The target was the phenazine biosynthesis protein PhzF from Actinomycetes.

Target sequence: MRRSLRFSQVDVFAPHAWMGNPVAVVHDADELDDVTLAALARWTNLSETTFLLRPTTEEADYRLRIFTPAGELPFAGHPTLGSAHAWLAAGGTVKGDSIVQECGIGLVPVKPACYSPQ

Starting minibinder: ERILEIEIDDDDDDEDGYLRIRLIMSRDDPLPLRNRVVIDAEGRRYAVRGPEVERDGDRVIVTFRLSLRPVPQ

Modelled complex:
């Protein structure tokens, strides 16, 4: 199966080049199987690689899966912020007062102004 | 924020168990870094082969092949 997807690289901690910790975000990743997600995360070799998916509940704006090169995490703050940024930049429309992310720990509210969470 | 288009193709070439990915980039974009071997949480080793670079007008097509299964040392 061949798919063409949007791929975003977001630098969440960029006051210095050596302090930058970019996150890779793969958009519309619903059709990718788990083995493919893991392989992509290993390929980027970034601290985290995330996958934006359709939510399973009306309460969420999107679903997010978060991977390190070593395996999947249920939640991490840095990739949550980078993924929210990438989702908005791609035209995401927030349903309520703030973004609601569906992930391995449940629903997580994310403020749109959290581009530098230090 | 840096935005790319990534093409993911699970139709392997002559080497079974590899995922082919292609990045469509502008000529001004830096080439992605790669690792030759990556280790998962269970200590299993996976290969990254590439990049293979092809210029197409004002675009650059960069191809990698990623093992889906562990590889021997």
């Amino acid at each position: 199966m061949r798919r063409s997807l949007r791929f975003s690289q977001v630098d969440v901690f960029a006051p210095h080049a050596w302090m930058g910790n970019p996150v890779a975000v793969v958009h519309d990743a619903d059709e990718l199987d788990d083995v493919t997600l893991a392989a992509l995360a290993r390929w980027t070799n970034l601290s985290e690689t995330t996958f934006l998916l359709r939510p399973t509940t009306e309460e969420a704006d999107y679903r997010l899966r978060i991977f390190t090169p070593a395996g999947e995490l249920p939640f991490a703050g840095h990739p949550t912020l980078g993924s929210a940024h990438a989702w908005l930049a791609a035209g995401g429309t927030v349903k309520g007062d703030s973004i609601v992310q569906e992930c391995g720990i449940g629903l997580v509210p994310v403020k749109p102004a959290c581009y530098s969470p230090q | 924020e840096r935005i790319l288009e990534i093409e993911i193709d699970d139709d392997d070439d002559d080497e079974d168990g590899y995922l082919r990915i292609r990045l469509i980039m502008s000529r001004d974009d830096p080439l992605p870094l790669r690792n030759r071997v990556v280790i998962d949480a269970e200590g299993r080793r996976y290969a990254v082969r590439g990049p293979e670079v092809e210029r197409d007008g004002d675009r650059v097509i960069v191809t990698f092949r990623l093992s889906l299964r562990p590889v021997p040392q």

Every structure and outcome described here was computed, and none was measured.

The first candidate, E1W+F64I, came out behind the starting design in the prediction. Binder E1 had hydrogen-bonded to target S8 and rested against S8, V10 and H85, whereas W1 lay against target Q9. The backbone hydrogen bond between binder R2 and target Q9 was also lost. I64, in the binder's fifth strand, still touched target W43. The bulky indole may have unsettled the binder's N-terminus, but neither substitution was tested alone.

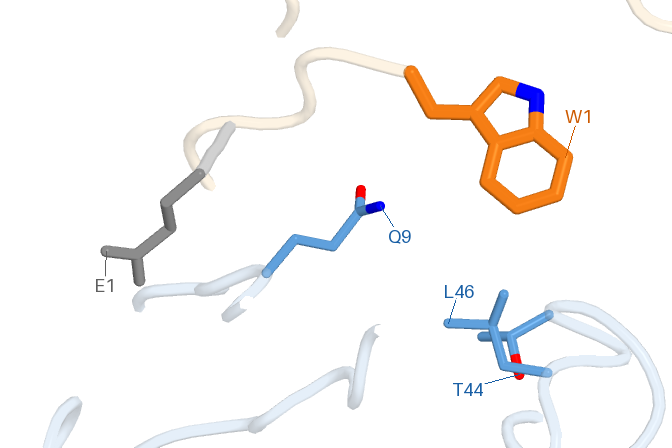
E1W with target Q9, T44 and L46, the old binder overlaid on the new pose (old side chain gray, new one orange, target residues blue). Throughout, dashed lines are the polar contacts of just the one model drawn; the description keeps to bonds found in a majority of the models.

Y46L+L68M was predicted to impair binding severely. In the starting design, still the incumbent, Y46 in the fourth strand lay against target R42, and loop residue L68 met target V35. The candidate could not be placed reliably on the target, so there were no new contacts to interpret. An aromatic ring offers arginine a flat surface that leucine lacks, which was one possible reason for the loss.

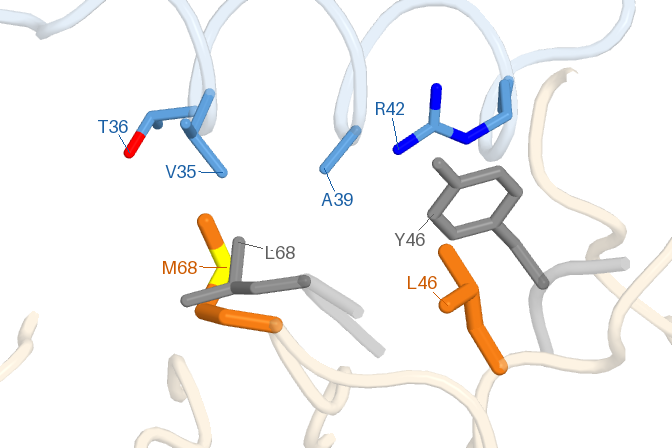
L68M and Y46L with target V35, T36, A39 and R42.

With V38Q+L68W, predicted affinity decreased. Q38, in the binder's third strand, kept the contact with target R42, and W68 kept the one with target V35. Elsewhere, binder V48 left target W43, binder E5 no longer packed against target S4, and binder D10 came near the like charge of target D33. These indirect changes may have been the cost of fitting larger side chains.

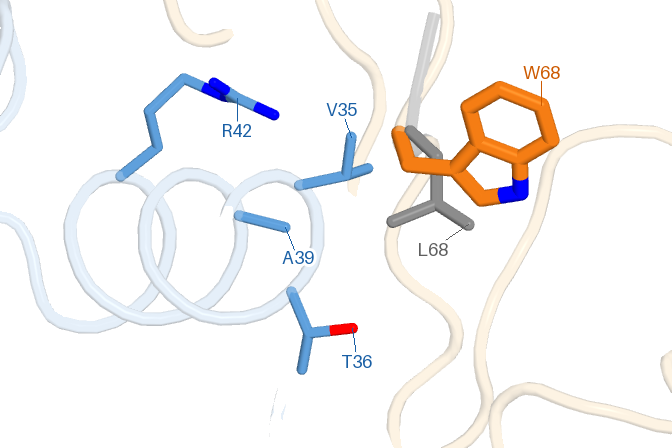
L68W with target V35, T36, A39 and R42.

E7R left predicted affinity about unchanged and was not kept. E7, in the binder's first strand, had formed a salt bridge with target R2, while R7 settled against target S4. Since even a charge reversal was tolerated, that salt bridge probably contributed little, or the new contact made up for it.

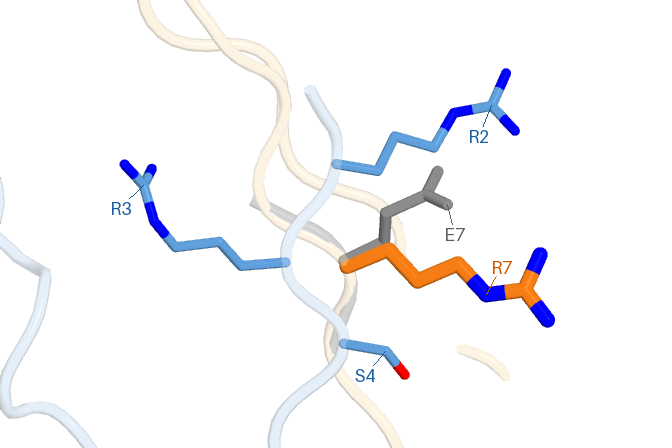
E7R beside target R2, R3 and S4.

L23E+I39V was expected to hurt binding. L23, in the binder's second strand, had touched target W43; E23 met target F7 instead. The binder shifted, and its E1 lost the hydrogen bond to target S8 and the contacts with V10 and H85. Binder position 39 had no steady partner before or after. A carboxylate among aromatic side chains was a plausible cause, though I39V could have contributed through the binder's fold.

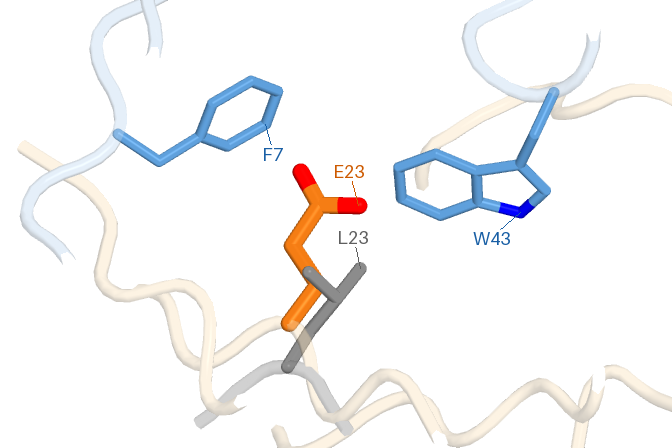
L23E with target F7 and W43.

I6Q+F64V came out far behind in the prediction. Binder I6 had paired its backbone with target L5 and set its side chain among target L5, F7 and W43. Q6 paired with target F7, and binder L4 moved on to target Q9, so the first strand had slipped by two residues along its partner. V64 still reached target W43. The slip suggested that a hydrophobic side chain at binder position 6 helped hold the strands in register.

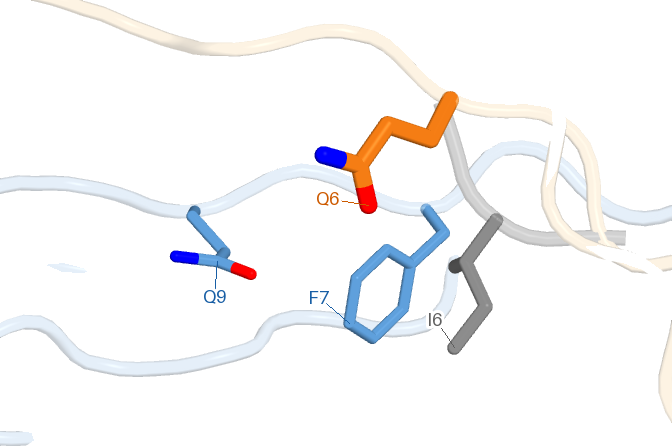
I6Q with target F7 and Q9, the old binder overlaid on the new pose.

A41L came out level with the incumbent in the prediction. This binder loop position went from grazing target A70 to resting firmly against it, and binder R36 gained hydrogen bonds to the backbone of target R42 and W43. However, binder E5 lost its hydrogen bond to target S4, and binder I21 left target L40. Gains and losses may have cancelled, and the starting design was retained.

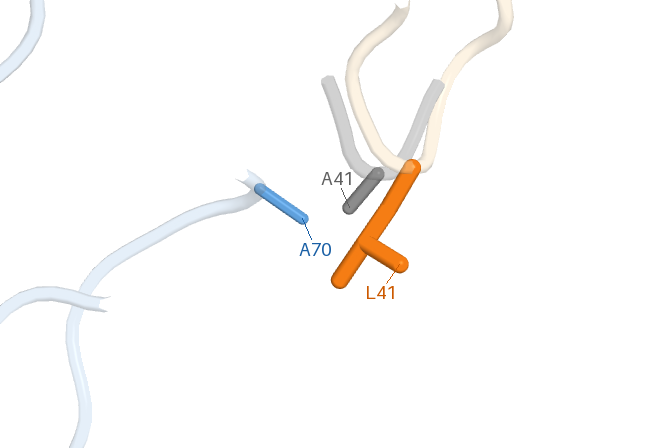
A41L beside target A70.

E1M+L33F was predicted to improve binding and became the incumbent. Binder M1 gave up the glutamate's hydrogen bond to target S8, kept target V10 and H85, and extended to A86 and A89 on the same helix as H85. In a binder loop, L33 had made no steady contact, but F33 reached target F7, W43 and T44. A flexible nonpolar chain appeared to suit the first patch and an aromatic ring the second, although their shares of the gain were not separated.

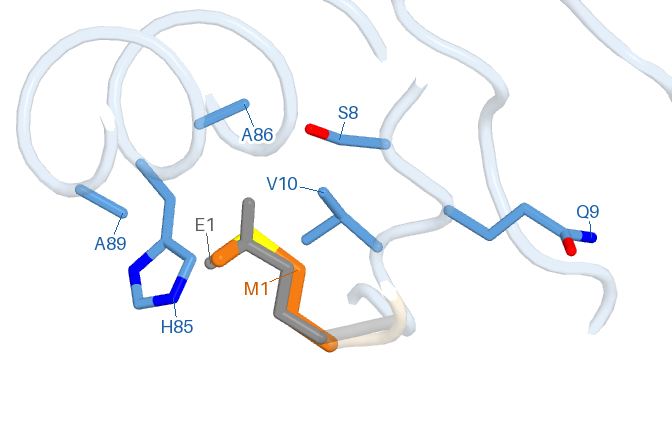
E1M with target S8, Q9, V10, H85, A86 and A89.

Predicted affinity decreased with I21G. Binder I21, in the second strand, had covered target L40 and W43, and glycine made no lasting contact. Binder I8 picked up target L40 and binder D10 gained a salt bridge to target R3, while binder F33 lost target F7. Removing the side chain probably left a gap in the hydrophobic interface, and glycine may also have loosened the strand.

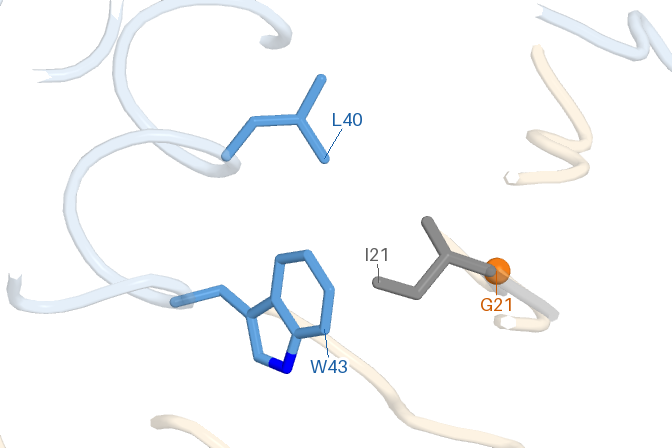
I21G with target L40 and W43.

M1L+Y46N was expected to hurt binding greatly. Binder L1 held target V10 and H85 but no longer reached A86 or A89. N46 only brushed target R42, where the tyrosine had made full contact, and binder L66 lost target L40. Both candidates that replaced Y46 had now fallen far behind, which pointed to a role for its ring, though each carried another substitution.

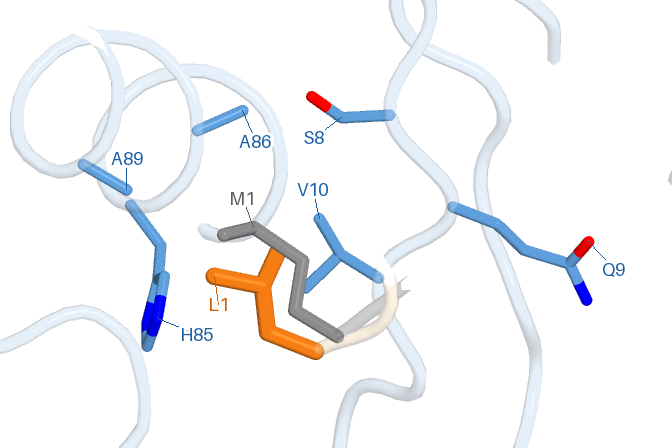
M1L with target S8, Q9, V10, H85, A86 and A89.

L4A+I6L came out ahead in the prediction and was carried forward. Both first-strand positions kept their backbone hydrogen bonds, A4 to target F7 and L6 to target L5. The side-chain contact from position 4 to target F7 disappeared, and binder L23 now met that ring. L6 retained target F7 and W43 while trading side-chain contact with L5 for V26, and binder D10 gained a salt bridge to target R3. The smaller alanine may have let its neighbours settle better around target F7, but the gain could be assigned only to the pair.

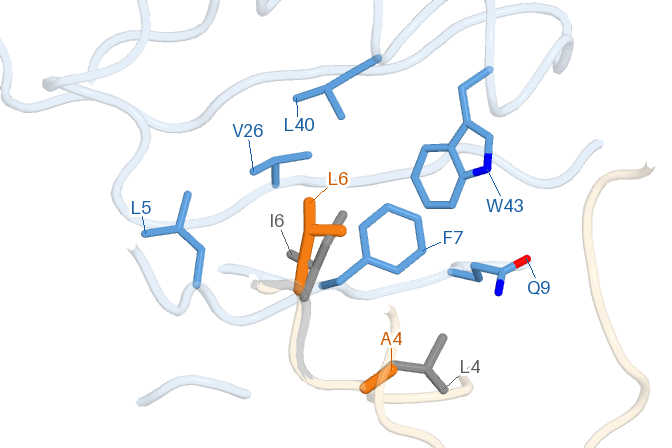
I6L and L4A with target L5, F7, Q9, V26, L40 and W43.

With I39F, predicted affinity increased, and this candidate became the incumbent. I39, in the binder's third strand, had no steady target contact, and F39 only skimmed target R42 and P69. Binder A41 closed onto target A70, while binder V48 left target W43 and binder S67 lost its backbone hydrogen bond to target R42. The contacts did not clearly explain the gain; an effect on the binder's own packing was possible.

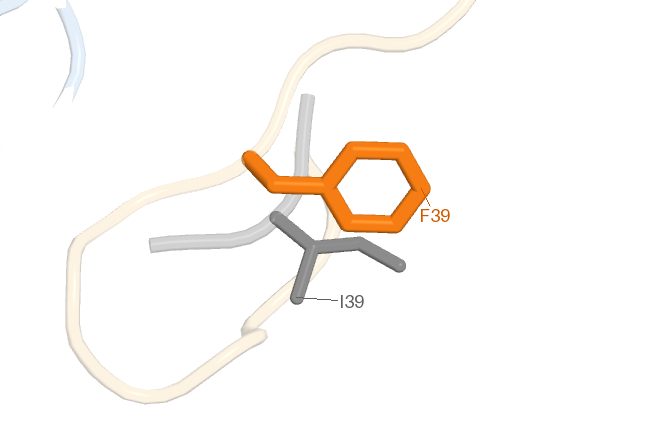
I39F, with no target residue near enough to be drawn.

I21V+F33L was predicted to impair binding. V21 still touched target L40 and W43. In the incumbent, binder F33 lay among target F7, Q9, W43, T44 and L46, and L33 held none of them steadily. Binder V38 also lost target N45, and binder L66 lost target A39. Leucine had likewise failed to engage in the starting design, so the missing ring seemed the likelier cause, without excluding a cost from V21.

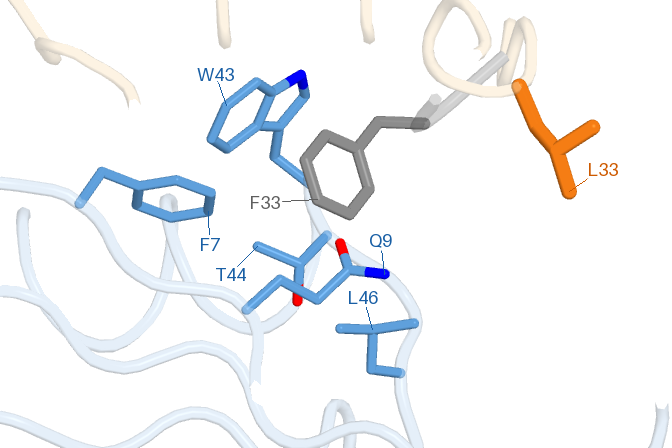
F33L with target F7, Q9, W43, T44 and L46.

F64W made little difference to predicted affinity and was set aside. Either ring at this binder position rested against target W43. There was apparently room for the larger indole, but it found no additional partner.

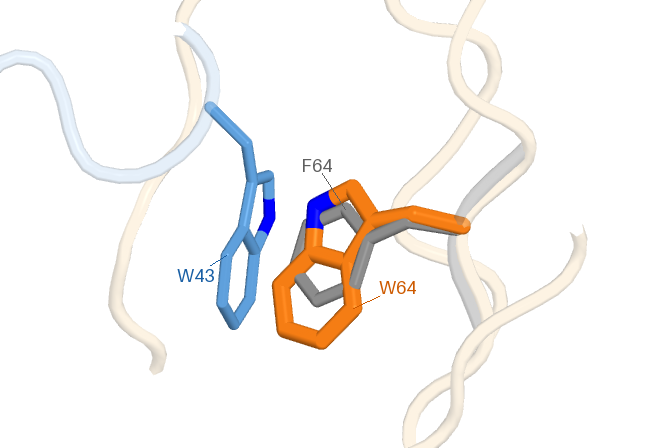
F64W beside target W43.

D9E+F64Y roughly tied with the incumbent in the prediction and was not adopted. E9, at the end of the binder's first strand, preserved the salt bridge to target R2, and Y64 stayed against target W43. The result was consistent with two conservative substitutions, one retaining a negative charge and the other an aromatic ring.

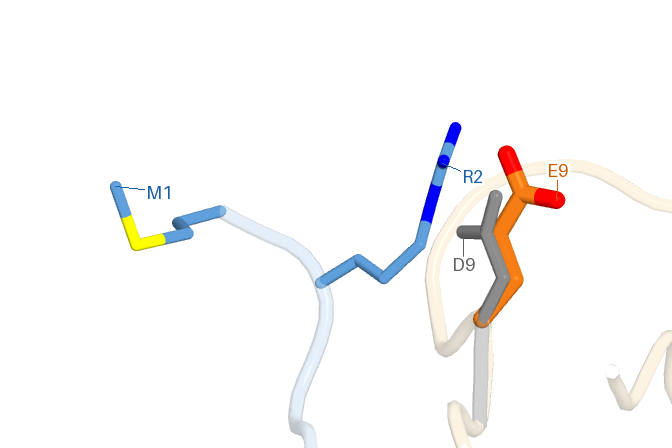
D9E with target M1 and R2.

M1V+A4V came out behind in the prediction. Binder V1 kept target V10, H85 and A89 but lost S8 and A86. V4 restored a side-chain contact with target F7, and binder I3 gained target A89 and A90, while binder L6 lost target L40. Valine may have been too short to replace methionine, or extra bulk at position 4 may have disturbed the packing around target F7.

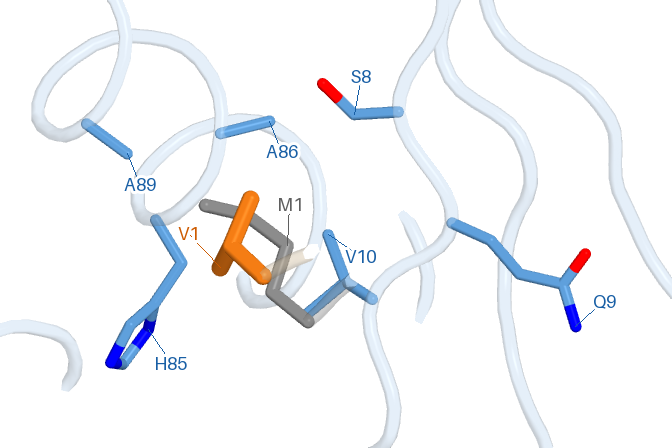
M1V with target S8, Q9, V10, H85, A86 and A89.

E7V+D40T was expected to hurt binding, so the incumbent stood. Binder position 7 switched from target S4 to target R2. D40, in the binder's third strand, had lightly touched target R42, P69 and A70, and T40 grazed only R42 and P69. Binder A41 lost target A70 and binder V38 lost target N45, while binder V48 and S67 regained target W43 and R42, respectively. This largely undid the rearrangement seen with I39F. Together with the earlier tolerance of E7R, it hinted at D40T as the cause, although valine at position 7 was never tested alone.

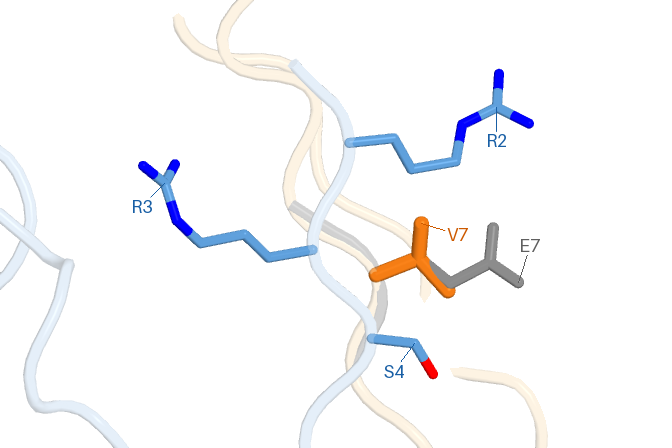
E7V beside target R2, R3 and S4.

The best design overall carried E1M+L4A+I6L+L33F+I39F. It came out far ahead of the starting design in the prediction, and its interface was modelled with confidence.

Final sequence: MRIAELEIDDDDDDEDGYLRIRLIMSRDDPLPFRNRVVFDAEGRRYAVRGPEVERDGDRVIVTFRLSLRPVPQ

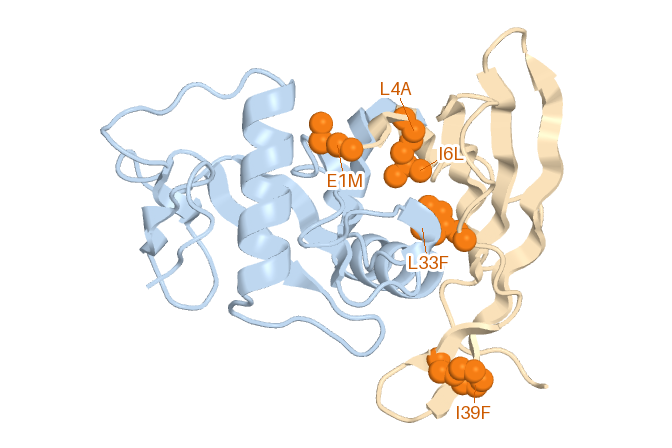
The final complex, with the target in pale blue, the binder in pale orange and the side chains that differ from the start as orange spheres.

The predictions favored a binder whose first strand and adjoining loop paired with the target's N-terminal segment, with backbone hydrogen bonds from binder positions 2, 4, 6, 8 and 10 to target Q9, F7, L5, R3 and M1. Beside this pairing, they favored hydrophobic cover for target F7, L40 and W43, supplied by binder L6, I21, L23, F33, F64 and L66. Leucine at position 6 did well together with a small alanine at 4. Phenylalanine at 33 reached a patch that leucine did not, and position 64 accepted F, W or Y about equally.

Around that core, the predictions favored methionine at binder position 1 against target V10, H85, A86 and A89, and tyrosine at 46 against target R42, though both preferences were inferred from paired substitutions. Phenylalanine at 39 helped on its own despite little direct contact. Acidic binder residues at 9 and 10 complemented target R2 and R3, while the sign of the charge at 7 mattered little. The predictions argued against glycine at 21 and, with the same caution about pairs, against polar or charged side chains at 6 and 23, W, L or V at 1, and removal of the rings at 33 and 46.